Interviewer: The target is a transcriptional regulator from Ignatzschineriaceae, possibly just one domain of it: MQLSKFTDLGIRVLLLLSGTTDKTLTIADVADRLSVSKNHLTKIVHFMSKQKWVSTIRGKNGGIQLANSPESYKVGYLIRVLEESLHTNHGIVNCHTPRCVLTPACRLPFLLNAAMNQFYSHLDQYSLQDILSYPIEHIIPLKIN

The starting antibody Fv, numbered sequentially along each chain, is: VH: QVQLQESGPGLVAPSQSLSITCTVSGFSLTNYSINWVRQPPGKGLEWLGMIDARGKKYYNSALKSRLSISKDNSKSQVFLKMNSLHTDDTARYYCARVQFLFMAYWGQGTTVTVSS VL: DIVLTQSPASLSASVGETVTITCRASGNPNLQFAWYQQKQGKSPQLLVYYTYSLMDGVPSRFSGSGSGTQYSLKINSLQPDDFGSYYCQHDSEDRVTFGGGTKLEIK

Backbone model:
């Protein structure tokens, strides 16, 4: 299984912001540091602002920051929300198109959902604070001015 | 130990302004969001607004024209101001700190009665 | 604005019973959903955050569930300390919204 590009970008933005909590980054700064298009970045930042995960401040000294300390963001929750934002029917298996004749007796959707809940529960032992093994300024240039 | 304590005027006349102070300890206001919630007697909870760790403010749209939230990080205080009070603004007013994006720590609340 | 329809508004149950409180959102909260308990005369206490996660110290007989617009709090084997009021809450866009509450009373 592989995380979606939307989720991967979202987590990378949040990790960058967790390493720069004392500074405000613009959309352009983040796009440059992560080597992604501003259009894709604007969509993910808009989504995360709606979740109140990030604080967006307008004006000359404005930009994007985490809305809370990095330890407030549990990894399983973040990934689950980002992945589920992409699906309207939320099934791991499609029992409806075409409709499965085994549906009345089949427990597979229940078992898979239970396993996914354990997957996210395990990841919720970790926060954004726990992901980076050393200070981010050693990896990504910080805004100097 | 995380603590929040609300301090307000108790009794206020209609059309006047309400000012409530939330004094916090055991954490820094630069790291956590603070919400304001009220509860009229015998009724449910109503969210008033929030100020996040960075100072960005959010307000209940129905009350936005009458509300102002601010904070002083160095004094560990968050302030709620509400103008043009009505008798239905009578309620217990709480401040609450976010953890895991939800209101994990609450003050005991302060009762404000709007009456002539 | 997003509306939370919490049901039932009032519920009577005996110690040892299992009860379920439900909350339906008018829009998708994206699992930004919580449950609070409020005992008479006390401040609310967070029980469940992220739809499923129990706060430290909350007994495992409490469980949260939900997806899309439908969310539930289940309390197995009710204890005397579980009686009080319960509120759902979601957080979406720039809003925080509470449900109307459920008063859980001893039968």
């Amino acid at each position: 299984m592989q995380l979606s590009k939307f989720t991967d970008l979202g987590i990378r933005v949040l990790l960058l912001l967790s390493g720069t909590t004392d500074k405000t980054l613009t959309i352009a700064d983040v796009a440059d540091r992560l080597s992604v298009s501003k259009n894709h970045l604007t969509k993910i930042v808009h989504f995360m602002s709606k979740q109140k995960w990030v604080s967006t401040i307008r004006g000359k000294n404005g930009g994007i920051q985490l809305a809370n300390s990095p330890e407030s963001y549990k990894v399983g929750y973040l990934i689950r929300v980002l992945e589920e934002s992409l699906h309207t029917n939320h099934g791991i298996v499609n029992c409806h198109t075409p409709r499965c004749v085994l549906t009345p007796a089949c427990r597979l959707p229940f078992l898979l959902n239970a396993a996914m809940n354990q997957f996210y529960s395990h990841l919720d032992q970790y926060s954004l604070q726990d992901i980076l093994s050393y200070p981010i300024e050693h990896i990504i240039p910080l805004k100097i001015n | 130990q995380v603590q929040l304590q609300e301090s307000g005027p108790g009794l206020v006349a209609p059309s006047q302004s309400l000012s409530i102070t939330c004094t916090v300890s055991g954490f820094s206001l630069t790291n956590y969001s603070i919400n304001w919630v009220r509860q009229p007697p015998g009724k449910g909870l109503e969210w008033l607004g929030m100020i996040d760790a960075r100072g960005k403010k959010y307000y209940n749209s129905a009350l936005k024209s009458r509300l102002s939230i601010s904070k002083d990080n160095s004094k560990s205080q968050v302030f709620l101001k509400m103008n043009s009070l009505h008798t239905d603004d009578t309620a217990r007013y709480y401040c609450a700190r976010v953890q895991f994006l939800f209101m994990a720590y609450w003050g005991q609340g302060t009762t404000v009665t709007v009456s002539s | 604005d997003i509306v939370l329809t919490q049901s039932p508004a009032s519920l009577s149950a005996s110690v040892g019973e299992t009860v379920t409180i439900t909350c339906r959102a008018s829009g998708n909260p994206n699992l930004q959903f919580a449950w609070y308990q409020q005992k008479q005369g006390k401040s609310p206490q967070l029980l469940v955050y992220y739809t499923y996660s129990l706060m430290d110290g909350v007994p495992s007989r409490f469980s949260g569930s939900g997806s899309g617009t439908q969310y539930s709090l289940k309390i197995n084997s009710l204890q005397p300390d579980d009686f009080g009021s319960y509120y759902c809450q979601h957080d979406s866009e720039d809003r925080v919204t509470f449900g109307g509450g459920t008063k859980l009373e001893i039968k």

Designer: All structures and outcomes here are computed, with each mutation's effect inferred from a predicted complex rather than measured.

Interviewer: Heavy-chain Ser33 hydrogen-bonds to target Asn68, while light-chain Pro29 has no steady contact. Could heavy-chain S33N with light-chain P29A weaken the interaction?

Designer: Yes, it likely weakens it greatly. No reliable binding arrangement emerges. Asparagine may be too large for serine's place, though either mutation could be responsible.

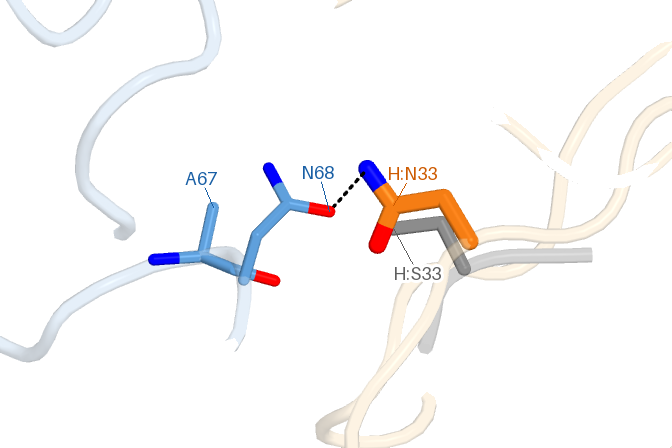
Heavy-chain S33N beside target Ala67 and Asn68, with the old side chain gray, the new one orange and target residues blue. Only one of the repeated predictions is pictured each time, with dashes for its possible hydrogen bonds; a bond that most other predictions lack is treated as absent in the text.

Interviewer: Heavy-chain Tyr32 and Asp52 hydrogen-bond to target Glu71 and Ser55 respectively, and light-chain Asp94 grazes target Lys52. Suppose heavy-chain Y32N and D52N and light-chain D94A were present. Would this be a poorer binder?

Designer: Yes, a far poorer one is predicted, with no dependable placement. Disturbing both hydrogen bonds could explain it, but the mutations' effects can't be separated.

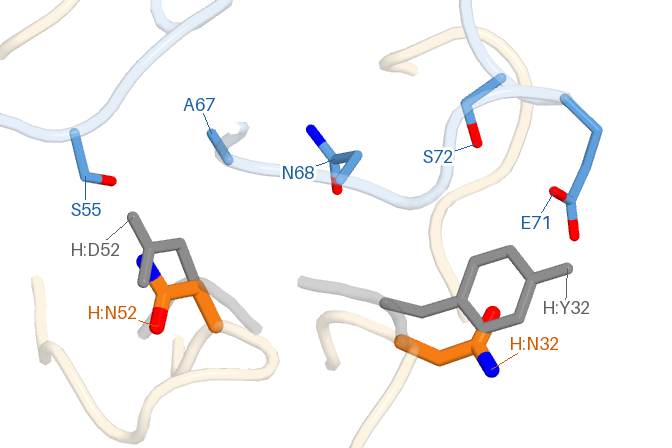
Heavy-chain D52N and Y32N near target Ser55, Ala67, Asn68 and Glu71.

Interviewer: Heavy-chain Gln99, in CDR-H3, makes no steady target contact. Tell me plainly whether Q99K helps or harms binding.

Designer: It helps, by prediction, and becomes the reference. Lysine makes no steady contact either, but heavy-chain Asp52, Lys56 and Leu101 gain contacts with target Ala67, Ser49 and Asn68 respectively. Any benefit seems indirect.

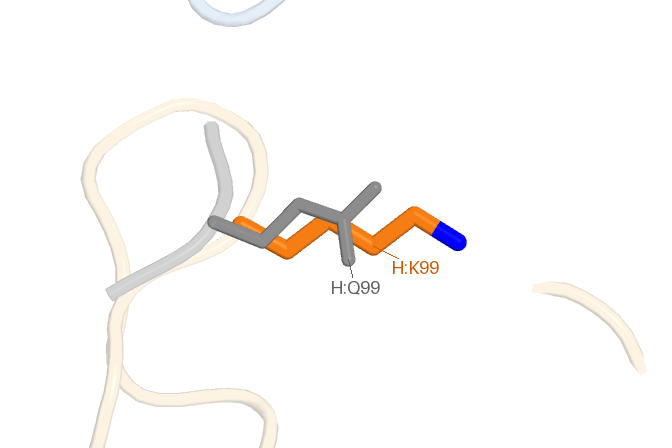
Heavy-chain Q99K, with no target residue close enough to draw.

Interviewer: Heavy-chain Asn31 rests against target Ser69, and their backbones hydrogen-bond. Would N31S disrupt binding?

Designer: No, predicted binding looks undisturbed, and the reference stays. Serine keeps the backbone bond, which probably matters more than the side chain.

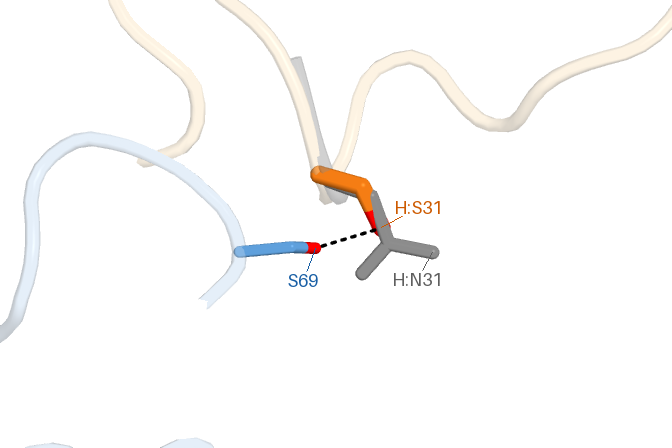
Heavy-chain N31S beside target Ser69.

Interviewer: Light-chain Ser92 lightly brushes target Lys50 and Lys52. Could S92D weaken the interaction?

Designer: Yes, it likely does, so we leave it out. Aspartate engages neither lysine steadily, and light-chain Asp94 loses its backbone bond to target Lys50. Another acid in this already acidic loop may distort it.

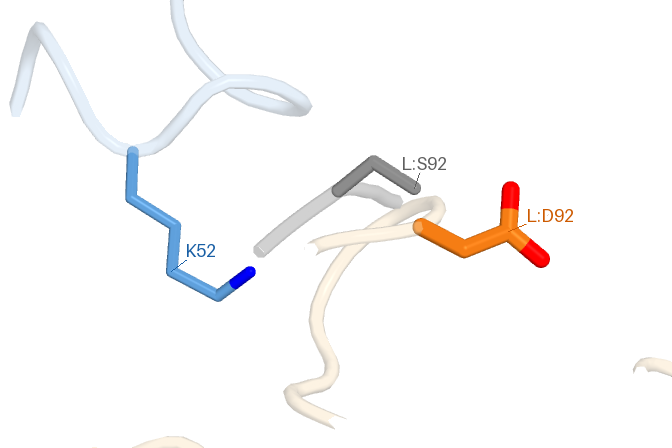
Light-chain S92D near target Lys52.

Interviewer: Heavy-chain Ala53 shares a backbone hydrogen bond with target Ala67. Suppose A53P were present. Would binding be poorer?

Designer: Yes, much poorer in the prediction. Proline sits against target Ala67 and Asn68, but the bond disappears. Proline has no backbone amide hydrogen to donate, a plausible cause.

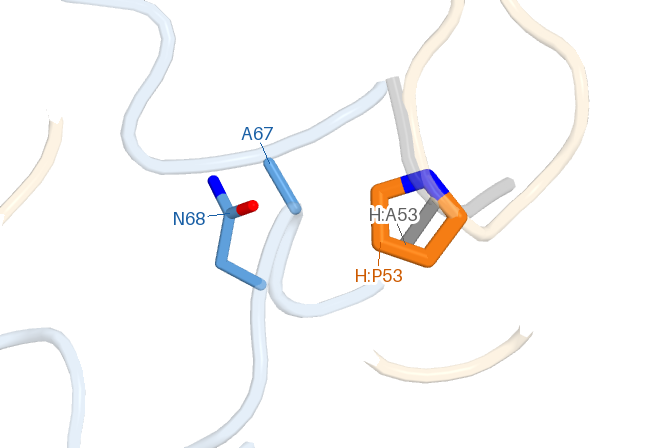
Heavy-chain A53P beside target Ala67 and Asn68.

Interviewer: Return to heavy-chain Tyr32 and its hydrogen bond to target Glu71. Does Y32H alone help or harm?

Designer: It harms predicted binding badly. Histidine only skims target Asn68, Ser69 and Glu71, and heavy-chain Ala53 loses its backbone bond to target Ala67. The shorter ring probably cannot reach where tyrosine's hydroxyl does.

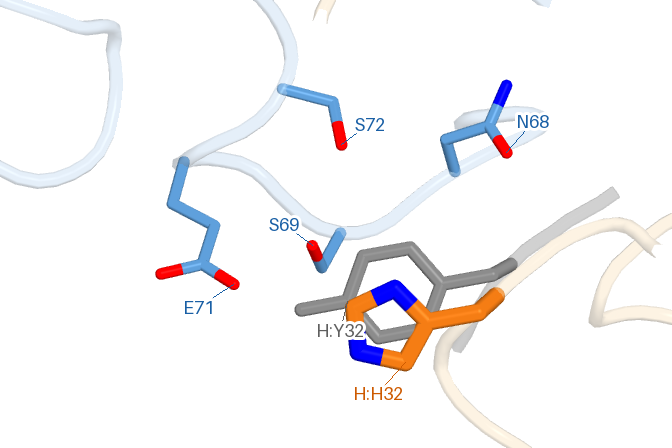
Heavy-chain Y32H near target Asn68, Ser69 and Glu71.

Interviewer: Heavy-chain Asp52 hydrogen-bonds to target Ser55 and touches target Ala67. Would D52K disrupt binding?

Designer: Yes, severe disruption is predicted, leaving no trustworthy complex. Lysine is long, positive and unable to accept that bond. Since the variant with asparagine also fares badly, a short acid may be what fits.

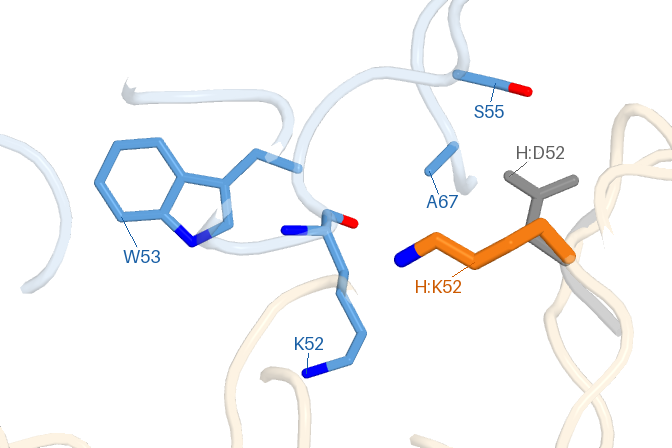
Heavy-chain D52K laid onto the reference's pose, near target Lys52, Trp53, Ser55 and Ala67.

Interviewer: Heavy-chain Asn31 contacts target Ser69, while heavy-chain Met50 lies against target Lys52 and light-chain Arg95 has a backbone hydrogen bond with that lysine. Could heavy-chain N31S and M50D with light-chain R95W weaken the interaction?

Designer: Yes, they likely do, and the reference stands. Heavy-chain Asp50 forms a salt bridge with target Lys52, but the tryptophan finds no steady contact, and heavy-chain Arg54 and Lys56 lose bonds to target Leu66 and Ser49. N31S alone looks neutral, so suspicion falls on the other mutations. A new salt bridge doesn't guarantee a net gain.

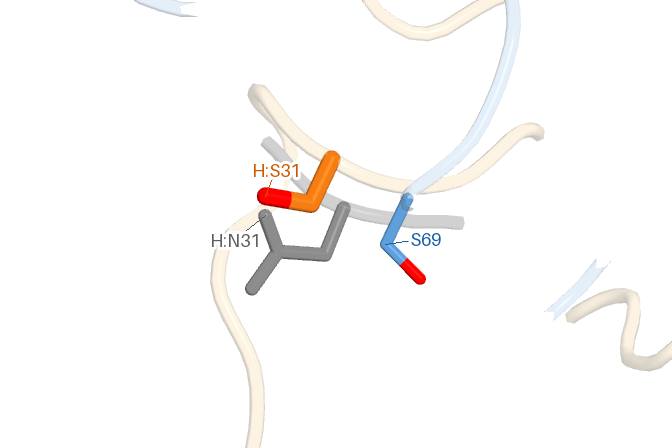
Heavy-chain N31S, from this combined variant, beside target Ser69.

Interviewer: Light-chain Leu31 leans on target Arg80 and Glu84, and light-chain Gln32 hydrogen-bonds to target Gln51 and Tyr77. Suppose light-chain L31I and Q32K were present, with heavy-chain N31S beside target Ser69. Would this be a poorer binder?

Designer: No, a better one is predicted, and all three enter the reference. Isoleucine contacts target Tyr77, Arg80 and Val81. Lysine keeps the bond to target Gln51 and lies along Tyr77 and Val81, while serine adds hydrogen bonding to target Ser69. Better coverage of that hydrophobic helix face may be the reason, though no single mutation can take the credit.

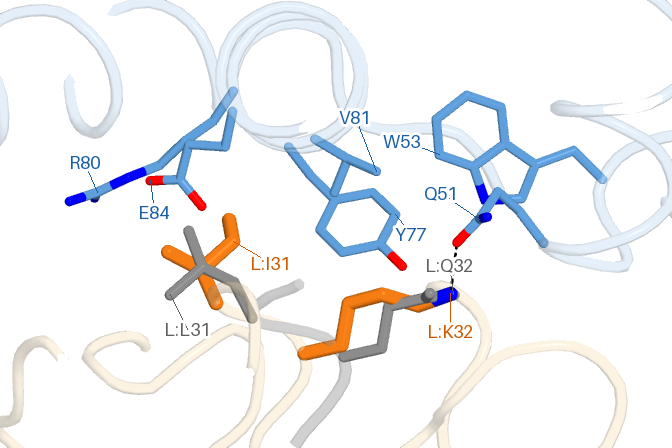
Light-chain Q32K and L31I near target Gln51, Tyr77, Arg80 and Val81.

Interviewer: In the heavy chain, Tyr32 bonds to target Glu71, Lys56 bonds to target Ser49 and Thr56, and Leu101 nestles against target Tyr73 and Tyr77. Do Y32F, K56R and L101V together help or harm?

Designer: They harm predicted binding greatly, and no convincing arrangement remains. Phenylalanine lacks the hydroxyl, consistent with the other Tyr32 replacements, but bulkier arginine or shorter valine could also contribute.

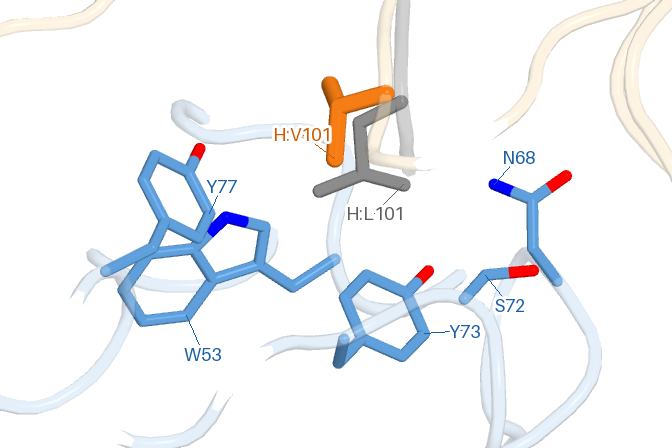
Heavy-chain L101V near target Trp53, Tyr73 and Tyr77.

Interviewer: Light-chain Tyr52 now just grazes target Arg80 and Asn117, and light-chain Arg95 has its backbone bond with target Lys52. Would light-chain Y52D and R95G disrupt binding?

Designer: No, it looks undisturbed in the prediction, so we keep the reference. Aspartate has no steady contact and glycine only brushes target Lys52. Light-chain Glu93 takes over from Asp94 in a salt bridge to target Lys50, perhaps compensating.

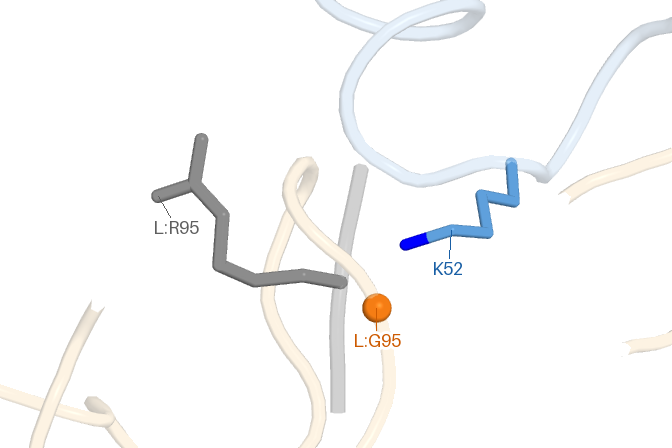
Light-chain R95G near target Lys52.

Interviewer: Heavy-chain Phe100 rests on target Lys74, while heavy-chain Lys57 and light-chain Val96 lack steady contacts. Could heavy-chain K57T and F100Y with light-chain V96E weaken the interaction?

Designer: Unlikely; it should stay similar, and none is carried forward. Tyrosine preserves the ring against target Lys74, and the other positions still make no steady contact, which may explain the tolerance.

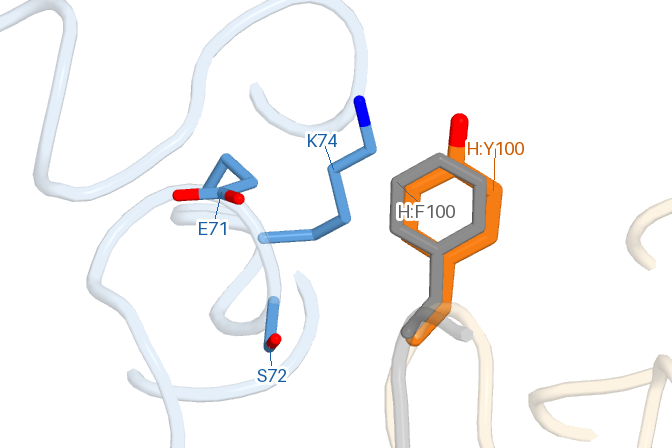
Heavy-chain F100Y near target Glu71, Ser72 and Lys74.

Interviewer: Light-chain Tyr50 lies against target Lys74, Tyr77 and Asp124, and light-chain Ser92 has a backbone bond with target Lys52. Suppose light-chain Y50R and S92G were present. Would binding be poorer?

Designer: No, it is predicted to be better, making this the reference. Arginine keeps those contacts and adds a salt bridge to target Asp124, while glycine retains the backbone bond. Heavy-chain Phe102 also reaches target Tyr77. The charge pairing is a plausible cause, but neither mutation appears alone.

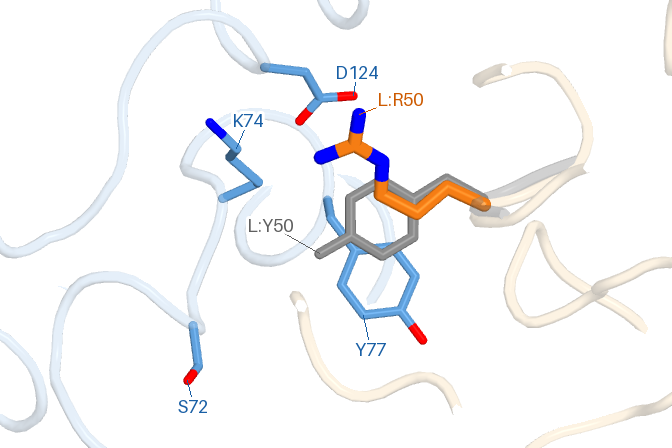
Light-chain Y50R near target Lys74, Tyr77 and Asp124.

Interviewer: Which design comes out best overall?

Designer: That one, predicted to bind far better than the start. It carries heavy-chain N31S and Q99K and light-chain L31I, Q32K, Y50R and S92G: VH: QVQLQESGPGLVAPSQSLSITCTVSGFSLTSYSINWVRQPPGKGLEWLGMIDARGKKYYNSALKSRLSISKDNSKSQVFLKMNSLHTDDTARYYCARVKFLFMAYWGQGTTVTVSS VL: DIVLTQSPASLSASVGETVTITCRASGNPNIKFAWYQQKQGKSPQLLVYRTYSLMDGVPSRFSGSGSGTQYSLKINSLQPDDFGSYYCQHDGEDRVTFGGGTKLEIK

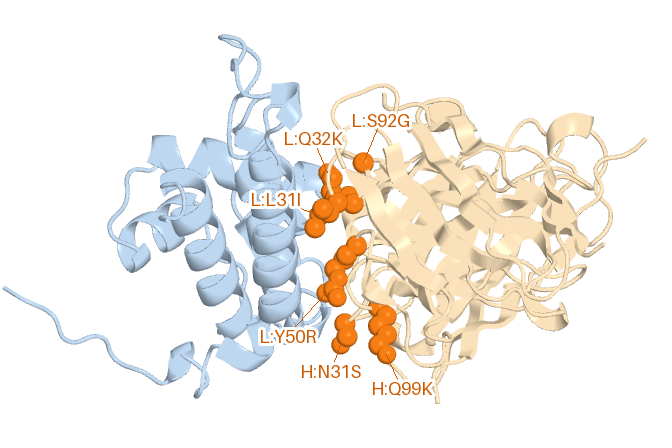
The whole final complex, with the target pale blue, the binder pale orange and side chains that differ from the start as orange spheres.

Interviewer: What does this target want from a binder?

Designer: The predictions favor preserving the heavy chain's hydrogen bonds: Tyr32 to target Glu71, small Ser33 to target Asn68, Asp52 to target Ser55, and the backbones of positions 31 and 53 to target Ser69 and Ala67. They also favor hydrophobic cover for target Tyr77, from heavy-chain Leu101 and Phe102 and light-chain Ile31, and an aromatic ring at heavy-chain 100 against target Lys74.

The best modelled light chain offers long, positive side chains at 32 and 50, reaching target Gln51 and Asp124. Its Asp91 and Asp94 pair with target Lys52 and Lys50, with position 92 small and uncharged. Heavy-chain Lys99 is favored too, without an obvious contact.

The predictions argue against replacing heavy-chain Tyr32 or Asp52, putting proline at heavy-chain 53, or adding an acid at light-chain 92 merely because target lysines are nearby.